The binder covers a helical surface of an Hpt domain-containing protein, where exposed aromatic and aliphatic side chains lie among acidic and basic ones. It is a nanobody (VHH) of 126 residues, and it reaches this surface with its three loops, CDR1, CDR2 and CDR3. All structures and outcomes here come from computation, not from measurement.

Target sequence: MSDDNNAPKIDIDLSYLSDVANGSTEFIIDMIDIFIDQTPLYVKQLGLAIQEKNWKTVADISHKIKPTLAFMGVIKARDDMEEIESNARSLENLDEIQSKFNDLEIICNHLFVRLQQLKKELQTKL

Starting nanobody: QVQLVESGGGLVQAGGSLRLSCAASGRTFDIQIVGWFRQAPGKEREIVGAIIWDFPVAYYADSVRGRVTISRDYAQNTVYLQMNSLKPEDTAVYYCAATRDDDFLKALSPEGSDYWGQGTQVTVSS

Modelled complex:
Amino acid sequence: MSDDNNAPKIDIDLSYLSDVANGSTEFIIDMIDIFIDQTPLYVKQLGLAIQEKNWKTVADISHKIKPTLAFMGVIKARDDMEEIESNARSLENLDEIQSKFNDLEIICNHLFVRLQQLKKELQTKL
Amino acid sequence: QVQLVESGGGLVQAGGSLRLSCAASGRTFDIQIVGWFRQAPGKEREIVGAIIWDFPVAYYADSVRGRVTISRDYAQNTVYLQMNSLKPEDTAVYYCAATRDDDFLKALSPEGSDYWGQGTQVTVSS
Repeated sequence: MSDDNNAPKIDIDLSYLSDVANGSTEFIIDMIDIFIDQTPLYVKQLGLAIQEKNWKTVADISHKIKPTLAFMGVIKARDDMEEIESNARSLENLDEIQSKFNDLEIICNHLFVRLQQLKKELQTKL
Repeated sequence: QVQLVESGGGLVQAGGSLRLSCAASGRTFDIQIVGWFRQAPGKEREIVGAIIWDFPVAYYADSVRGRVTISRDYAQNTVYLQMNSLKPEDTAVYYCAATRDDDFLKALSPEGSDYWGQGTQVTVSS
């Protein structure tokens, strides 16, 4: 069942999303759907930009994804995107960007699984 | 260095609809979250709803949920507030506001926003 022995530990804290939702289960489900639908596109584009060493595009994508990661309560991933953005704009510590992107991919893969499970659980309570 | 300009306000009969626009210009890349607020005479400014600038994630206050929709036109850097089934209690000056911060809960408070528009008057007659 669990599939990642070397994955970064992901503590998904849904209290933030719950606070924003103010008790609306439907709102939480909608946000999960949007996150799962949109985030893989940004992650793919970020990976391609890193591979091409297009540091402006790397910074721009990292900037844009931060509020969504913060919204879903994945603060470690949000902080990693802020560091990637800063490093790419300043052209410093570029060798750290690939590692942080690899961590983002692992975090997002786990998060998608956990969010699908949460969505199913919430739907049984409707 | 972001300018926000609201438009679309006016006089409407109860039960009617209005669409407000918030056009952003300047350093719009800095925008992370856009909120719509309103202030009735003698009352404090209150949140109507908010949207993440680069994702279709939107929150709506309970008093307007089901009657309003926030959307964005990415080509024109404009955020819309579509209001339906308007009530006299919706009479207020409506403001759009934007944050550079990716903390969505912070954006739901008037104190958390970095940029404000001038406001547009909506008057709903009985």

Residues are numbered sequentially along each chain, not by an antibody scheme.

## Mutant 1: CDR2

I52T and D54S together are predicted to weaken binding relative to the starting design. In that design, binder Ile52 rests against target Pro67, while binder Asp54 lies along target Lys64 and shares a backbone hydrogen bond with target Tyr42. Threonine makes a nonpolar contact point more polar, and serine removes a negative charge beside a lysine. Either could matter, but the mutant cannot be placed reliably on the target, so its contacts are unknown.

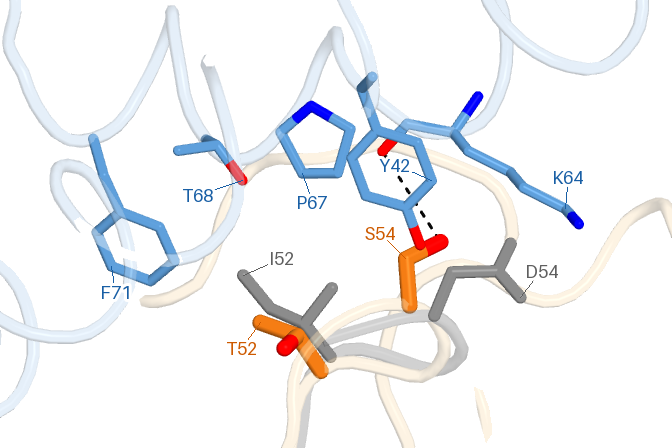
D54S and I52T are shown with old side chains in gray, new ones in orange, and target Tyr42, Lys64 and Pro67 in blue. These views use one predicted model apiece and draw its polar contacts as dashes; the description keeps to bonds found in a majority of the models.

## Mutant 2: CDR1 and CDR3

F29N with F104Y comes out behind in the prediction. Binder Phe29 ordinarily touches target Asp60, His63 and Arg89, and binder Phe104 sits among target Tyr16, Val20 and Phe71. Asparagine gives up the first ring, while tyrosine brings a hydroxyl into the largely nonpolar surroundings of the second. Burying a hydroxyl without a partner is costly, though no dependable structure shows whether that happens here.

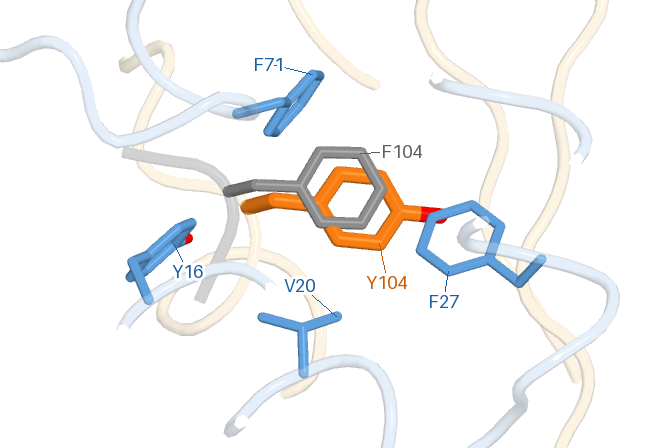
F104Y is shown beside target Tyr16, Val20, Phe27 and Phe71.

## Mutant 3: CDR1 and CDR2

The pair Q32H and I52Y is expected to hurt. Both original binder residues meet target Pro67, and both become aromatic rings. Crowding around the proline is a plausible cause, but the mutant's position is too uncertain to confirm it.

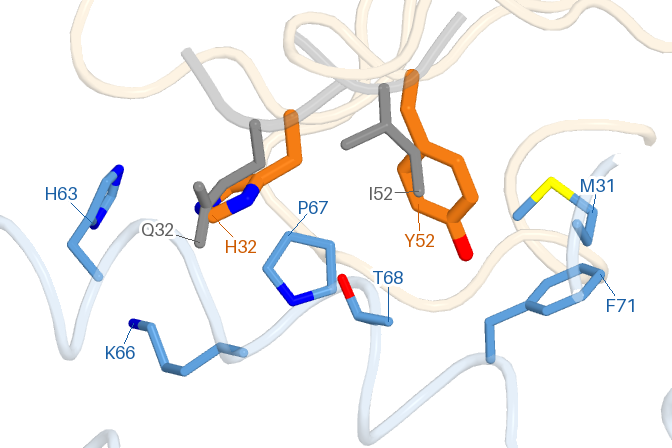
I52Y and Q32H appear with target His63, Pro67 and Phe71.

## Mutant 4: Two phenylalanines

Combining F55Y and F104T is predicted to destabilize the complex. Binder Phe55, in CDR2, nestles against target Gln38, Tyr42 and Thr68, where an added hydroxyl would need room and a partner. In CDR3, threonine offers much less nonpolar surface than Phe104 to target Val20 and Phe71. No trustworthy pose emerges, and the two effects cannot be separated.

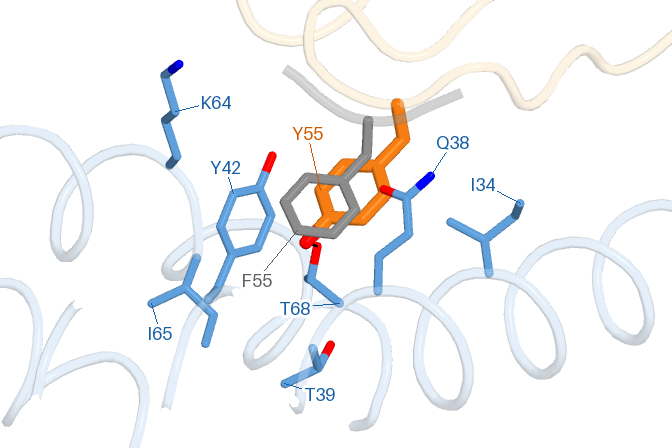
F55Y is drawn among target Ile34, Gln38, Tyr42 and Thr68.

## Mutant 5: Around target Pro67

Q32P plus I52V also falls behind in the prediction, without a well-defined bound structure. Both binder positions start out touching target Pro67. Valine only trims isoleucine by a carbon, whereas proline removes a backbone NH and restricts the shape of CDR1. Proline is the more drastic change chemically, but this pair does not isolate it.

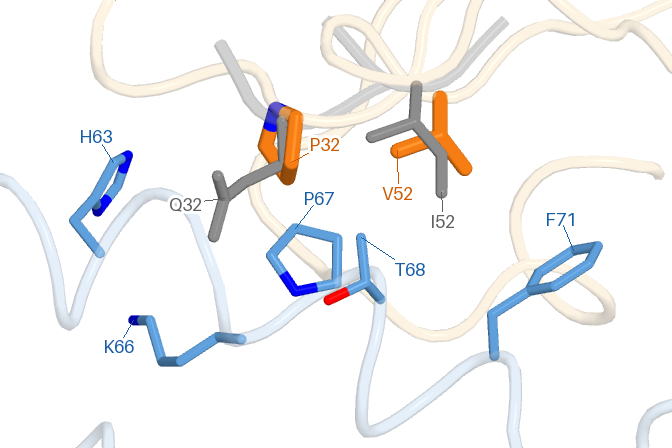
Q32P and I52V are shown near target His63, Lys66 and Pro67.

## Mutant 6: A ring and a charge

F29H and D102N are expected to weaken binding. Histidine puts a more polar ring beside target His63 and Arg89. Binder Asp102, in CDR3, lies against target Lys66 and Pro67 and forms a salt bridge with target Arg78. Asparagine keeps the shape but not the charge, so losing that bridge is a reasonable suspect, although the new contacts are unresolved. The starting design remains the best design so far.

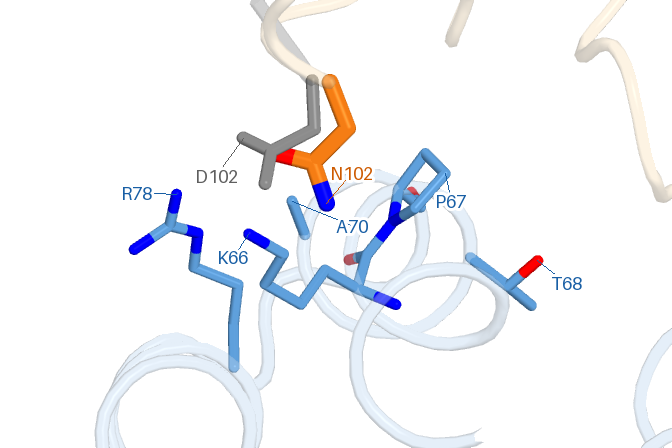
D102N, laid onto the earlier design's pose, is shown with target Lys66, Pro67 and Arg78.

## Mutant 7: CDR1 and CDR3

F29Y with L105K is predicted to strengthen binding. Binder Tyr29 keeps the old contacts with target His63 and Arg89, leaves Asp60, and adds hydrogen bonds to target Glu85 and Arg89. Binder Lys105 gives up leucine's contact with target Val20 but forms a salt bridge with target Asp19, while retaining the packing and backbone hydrogen bond with target Tyr16. Lysine seems suited here because its hydrocarbon stem can lie on a ring while its tip reaches an acid. Elsewhere, binder Tyr59 now meets target Phe27. Either edit may supply the gain, and both are carried forward.

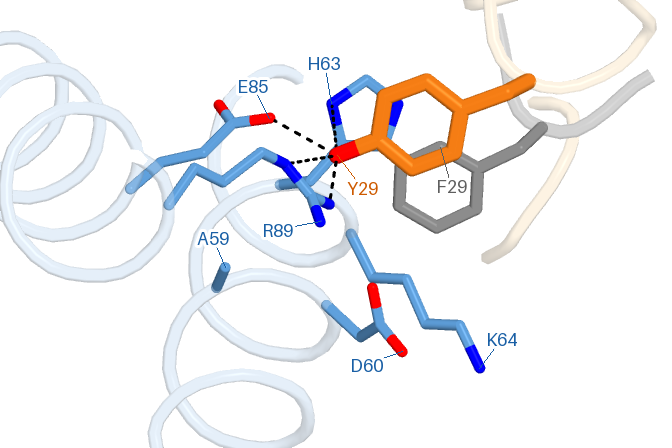
F29Y is drawn with target Asp60, His63, Glu85 and Arg89.

## Mutant 8: Neighbors in CDR3

Against the new best design so far, D103F and F104I are expected to hurt. Binder position 103 trades a hydrogen bond to target Tyr16 for contact with target Ala70 and Ile75. Binder Ile104 keeps phenylalanine's partners, target Val20 and Phe71, and the backbone hydrogen bond with Tyr16. Farther away, binder Asp54 loses its backbone hydrogen bond with target Tyr42, and binder Pro56 leaves target Gln38. A branched side chain may fill the site at 104 less well than a ring, but the contacts do not single out a cause.

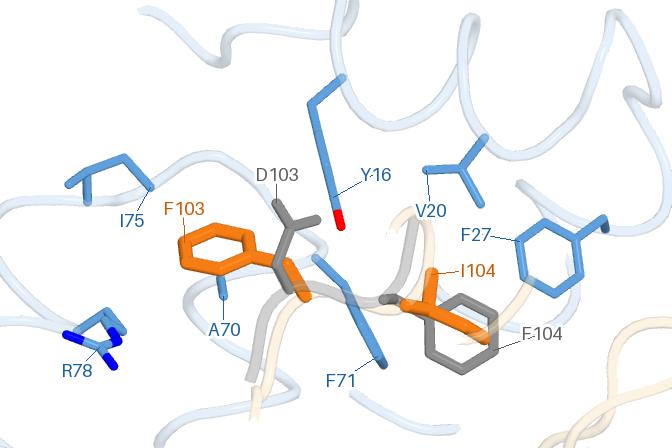
F104I and D103F appear beside target Tyr16, Val20, Ala70, Phe71 and Ile75.

## Mutant 9: CDR2

I52R together with F55P comes out far behind in the prediction. Arginine brings a long, charged side chain to the nonpolar contact with target Pro67. Proline constrains the loop and removes a ring that spans target Ile34, Phe35, Gln38, Tyr42 and Thr68. Either could unseat CDR2, and the mutant has no reliable placement on the target.

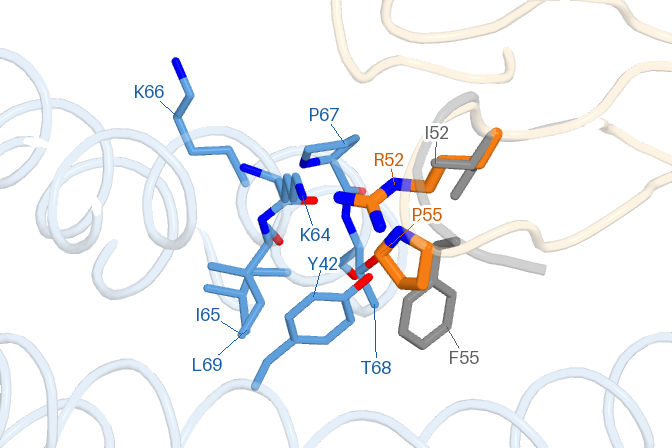
F55P and I52R, laid onto the earlier design's pose, are shown with target Tyr42, Pro67 and Thr68.

## Mutant 10: CDR1 and CDR3

Q32I and S109E are predicted to stabilize the complex, and both are kept. Binder Gln32 only grazes target His63, Lys66 and Pro67, whereas Ile32 settles on the proline's nonpolar ring. Binder position 109 makes no lasting contact before or after, which suggests, without proving, that Ile32 matters more.

CDR2 shifts as well. Binder Phe55 gains target Met31, and binder Val57 gains target Phe27 and Asp30. In exchange, binder Ile52 leaves target Pro67, and target Tyr42 loses both its contact with Phe55 and its backbone hydrogen bond with binder Asp54.

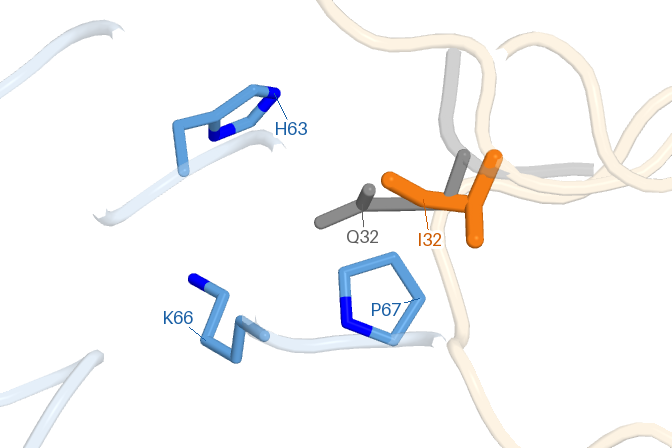
Q32I is shown next to target His63, Lys66 and Pro67.

## Mutant 11: CDR3

D103W with E111K leaves predicted binding about the same, so neither is adopted. Binder Trp103 replaces aspartate's hydrogen bond to target Tyr16 with packing against target Tyr16, Ala70 and Ile75. Binder position 111 has no steady partner with either charge. The new packing may just repay the lost bond, or the two edits may offset each other.

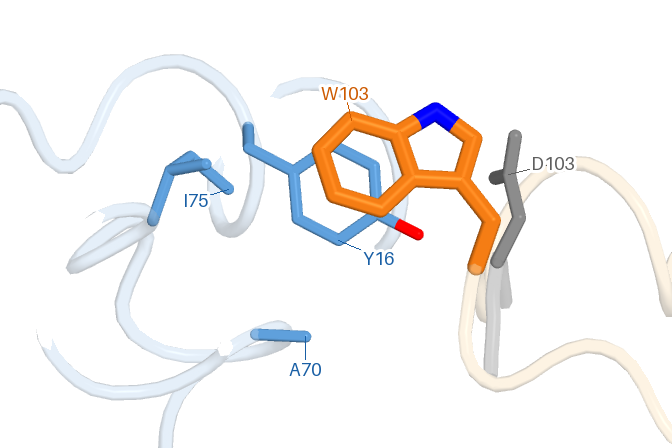
D103W is drawn with target Tyr16, Ala70 and Ile75.

## Mutant 12: CDR1 and CDR2

I32L and A58P come out ahead in the prediction and join the best design so far. Where binder Ile32 meets only target Pro67, Leu32 also reaches target His63 and Lys64, perhaps because it branches farther from the backbone. Binder position 58 merely brushes target Phe27 either way, so any benefit from proline may lie in loop shape.

Binder Ile52 regains target Pro67, and binder Phe55 regains target Tyr42. The backbone hydrogen bond with target His63 passes from binder Tyr29 to binder Asp30, and Tyr29 also loses its packing on His63 and its hydrogen bond to target Arg89.

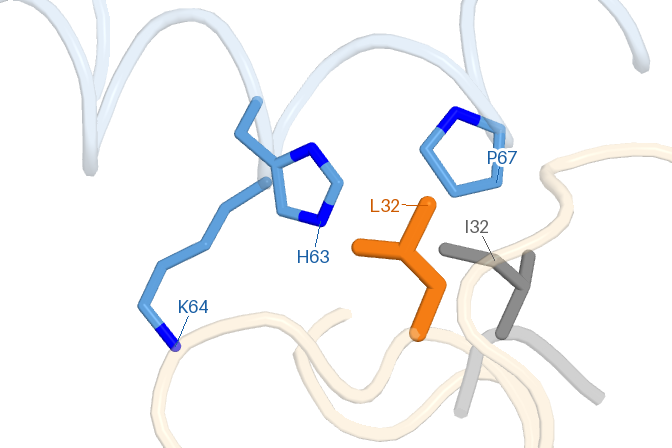
I32L appears alongside target His63, Lys64 and Pro67.

## Mutant 13: Two amides

I52N plus D102Q is predicted to weaken binding greatly. Binder Ile52 now touches target Pro67 and Phe71, nonpolar partners that offer asparagine little. Glutamine at binder position 102 is longer than aspartate and uncharged, so it cannot preserve the salt bridge with target Arg78. Both explanations are inferences from the old contacts, since the mutant's pose is uncertain.

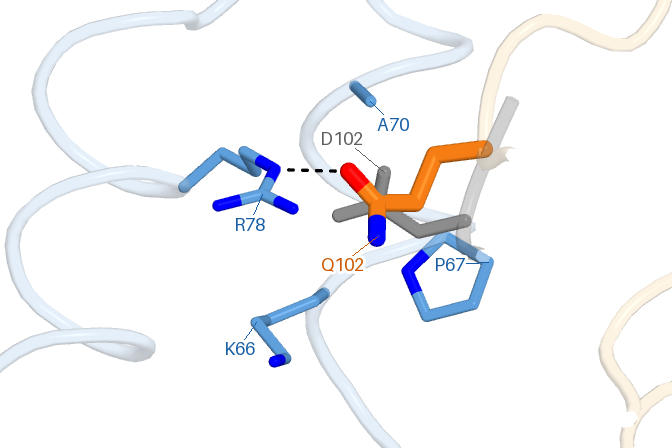
D102Q is shown with target Lys66, Pro67, Ala70 and Arg78.

## Mutant 14: Either side of binder Phe55

D54Q and P56Y are expected to hurt badly. Binder Gln54 stays beside target Lys64 but loses aspartate's hydrogen bond and packing with target Tyr42. Binder Tyr56, despite its size, hardly reaches target Ile34, on which proline rests. Binder Phe55 also loses target Ile65, and binder Val57 loses target Phe27. The short acid and the rigid proline may help hold this whole turn in place.

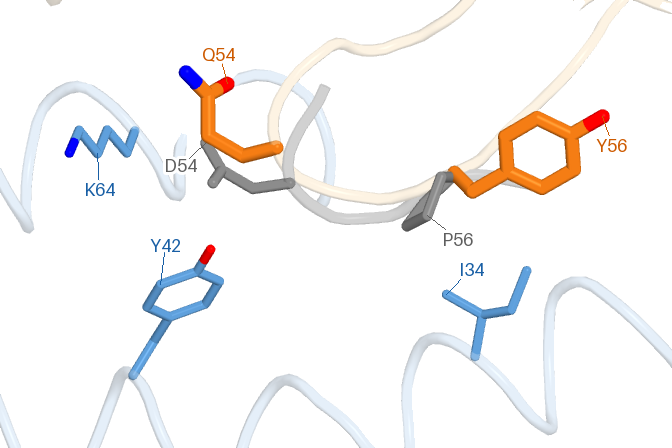
D54Q and P56Y are drawn near target Ile34, Tyr42 and Lys64.

## Mutant 15: Neighbors in CDR2

With P56I and V57F, the complex is predicted to be much less stable. Binder Ile56 keeps little of proline's contact with target Ile34. Binder Phe57 retains target Met31 and Ile34 but exchanges valine's other partners, target Phe27 and Asp30, for Phe35, Thr68 and Phe71. Nearby, binder Phe55 swaps target Ile34 for Thr39, binder Pro58 meets target Met31, and binder Asp54 recovers its backbone hydrogen bond with target Tyr42. These contacts alone do not explain so large a setback; the loop may be strained by the extra bulk or by losing its proline.

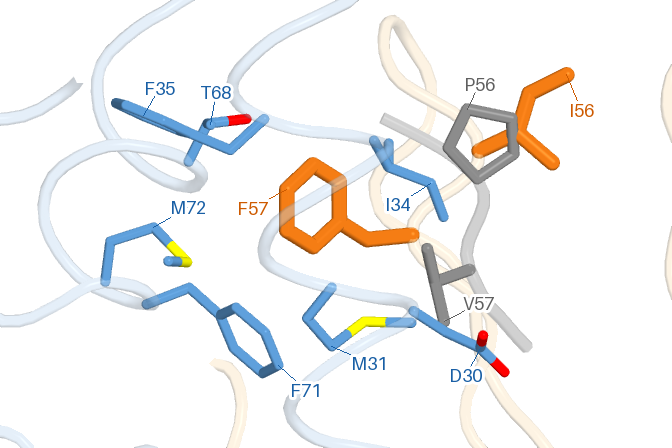
V57F and P56I appear among target Met31, Ile34, Phe35, Thr68 and Phe71.

## Mutant 16: CDR1 and CDR3

Y29S with D103W is expected to help, and both edits are retained. Binder Tyr29 by now only skims the target, so little contact is lost with serine, which brushes target His63. Binder Trp103 gives up the hydrogen bond to target Tyr16 and spreads across target Tyr16, Ala70 and Arg78, while binder Phe104 stops packing against Tyr16. A broad indole ring can suit both aromatic and arginine neighbors. Yet D103W brings no net gain in mutant 11, so the partner edit or the changed background probably matters.

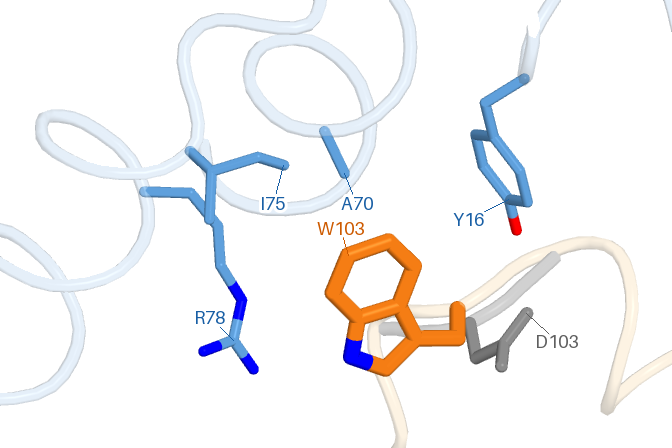
D103W is shown beside target Tyr16, Ala70, Ile75 and Arg78.

## Mutant 17: CDR1 and CDR2

D30L and I52V are predicted to strengthen binding, and both are kept. Binder Leu30 preserves aspartate's backbone hydrogen bond with target His63. Binder Val52 stays on target Pro67 but lacks isoleucine's reach to target Phe71. Nothing in these contacts accounts for the gain. Valine's acceptance here does cast more suspicion on Q32P in mutant 5, although the backgrounds differ.

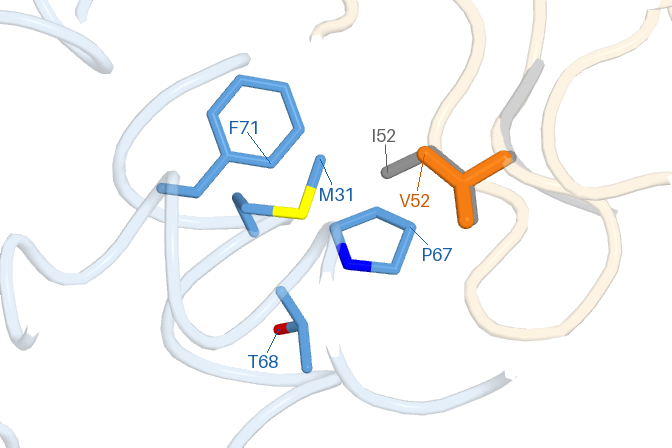
I52V is drawn with target Met31, Pro67, Thr68 and Phe71.

## The final design

Mutant 17 is the best overall, far ahead of the start in the prediction. It carries F29S, D30L, Q32L, I52V, A58P, D103W, L105K and S109E, and its interface is modelled with confidence.

Final sequence: QVQLVESGGGLVQAGGSLRLSCAASGRTSLILIVGWFRQAPGKEREIVGAIVWDFPVPYYADSVRGRVTISRDYAQNTVYLQMNSLKPEDTAVYYCAATRDDWFKKALEPEGSDYWGQGTQVTVSS

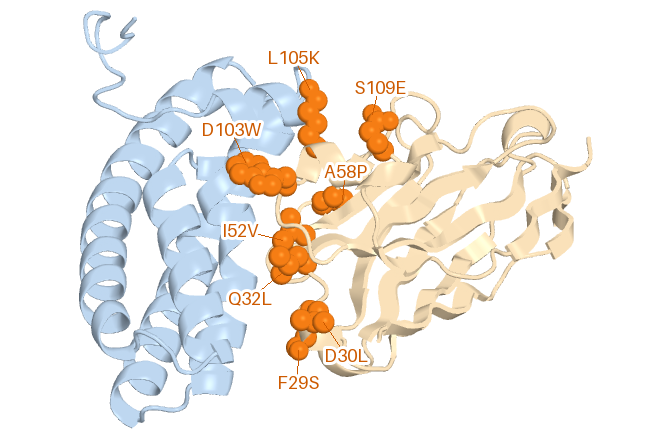
The whole final complex is shown with the target in pale blue, the binder in pale orange, and side chains that differ from the start as orange spheres.

## What this target wants from a binder

Around target Pro67, the predictions favor modest aliphatic side chains: leucine at binder position 32 and valine or isoleucine at 52. In CDR2 they favor keeping Asp54, Phe55, Pro56 and Val57, which supply a hydrogen bond to target Tyr42 and a nonpolar surface around target Ile34.

In CDR3, the favored pattern is an acid at 102 for target Arg78, phenylalanine at 104 for target Val20 and Phe71, and lysine at 105 for target Asp19, with backbone hydrogen bonds linking 104 and 105 to target Tyr16. Binder position 103 accommodates tryptophan, and 29 can be small once position 30 holds the bond with target His63. Like charges remain close where binder Arg27 approaches target Arg89 and binder Asp102 approaches target Glu82.

The predictions argue against polar or bulky residues at binder position 52, neutralizing Asp102, replacing Phe55 or Phe104, and rebuilding the turn from 54 to 57. Because every mutant pairs two edits, these preferences are firmest where several mutants agree.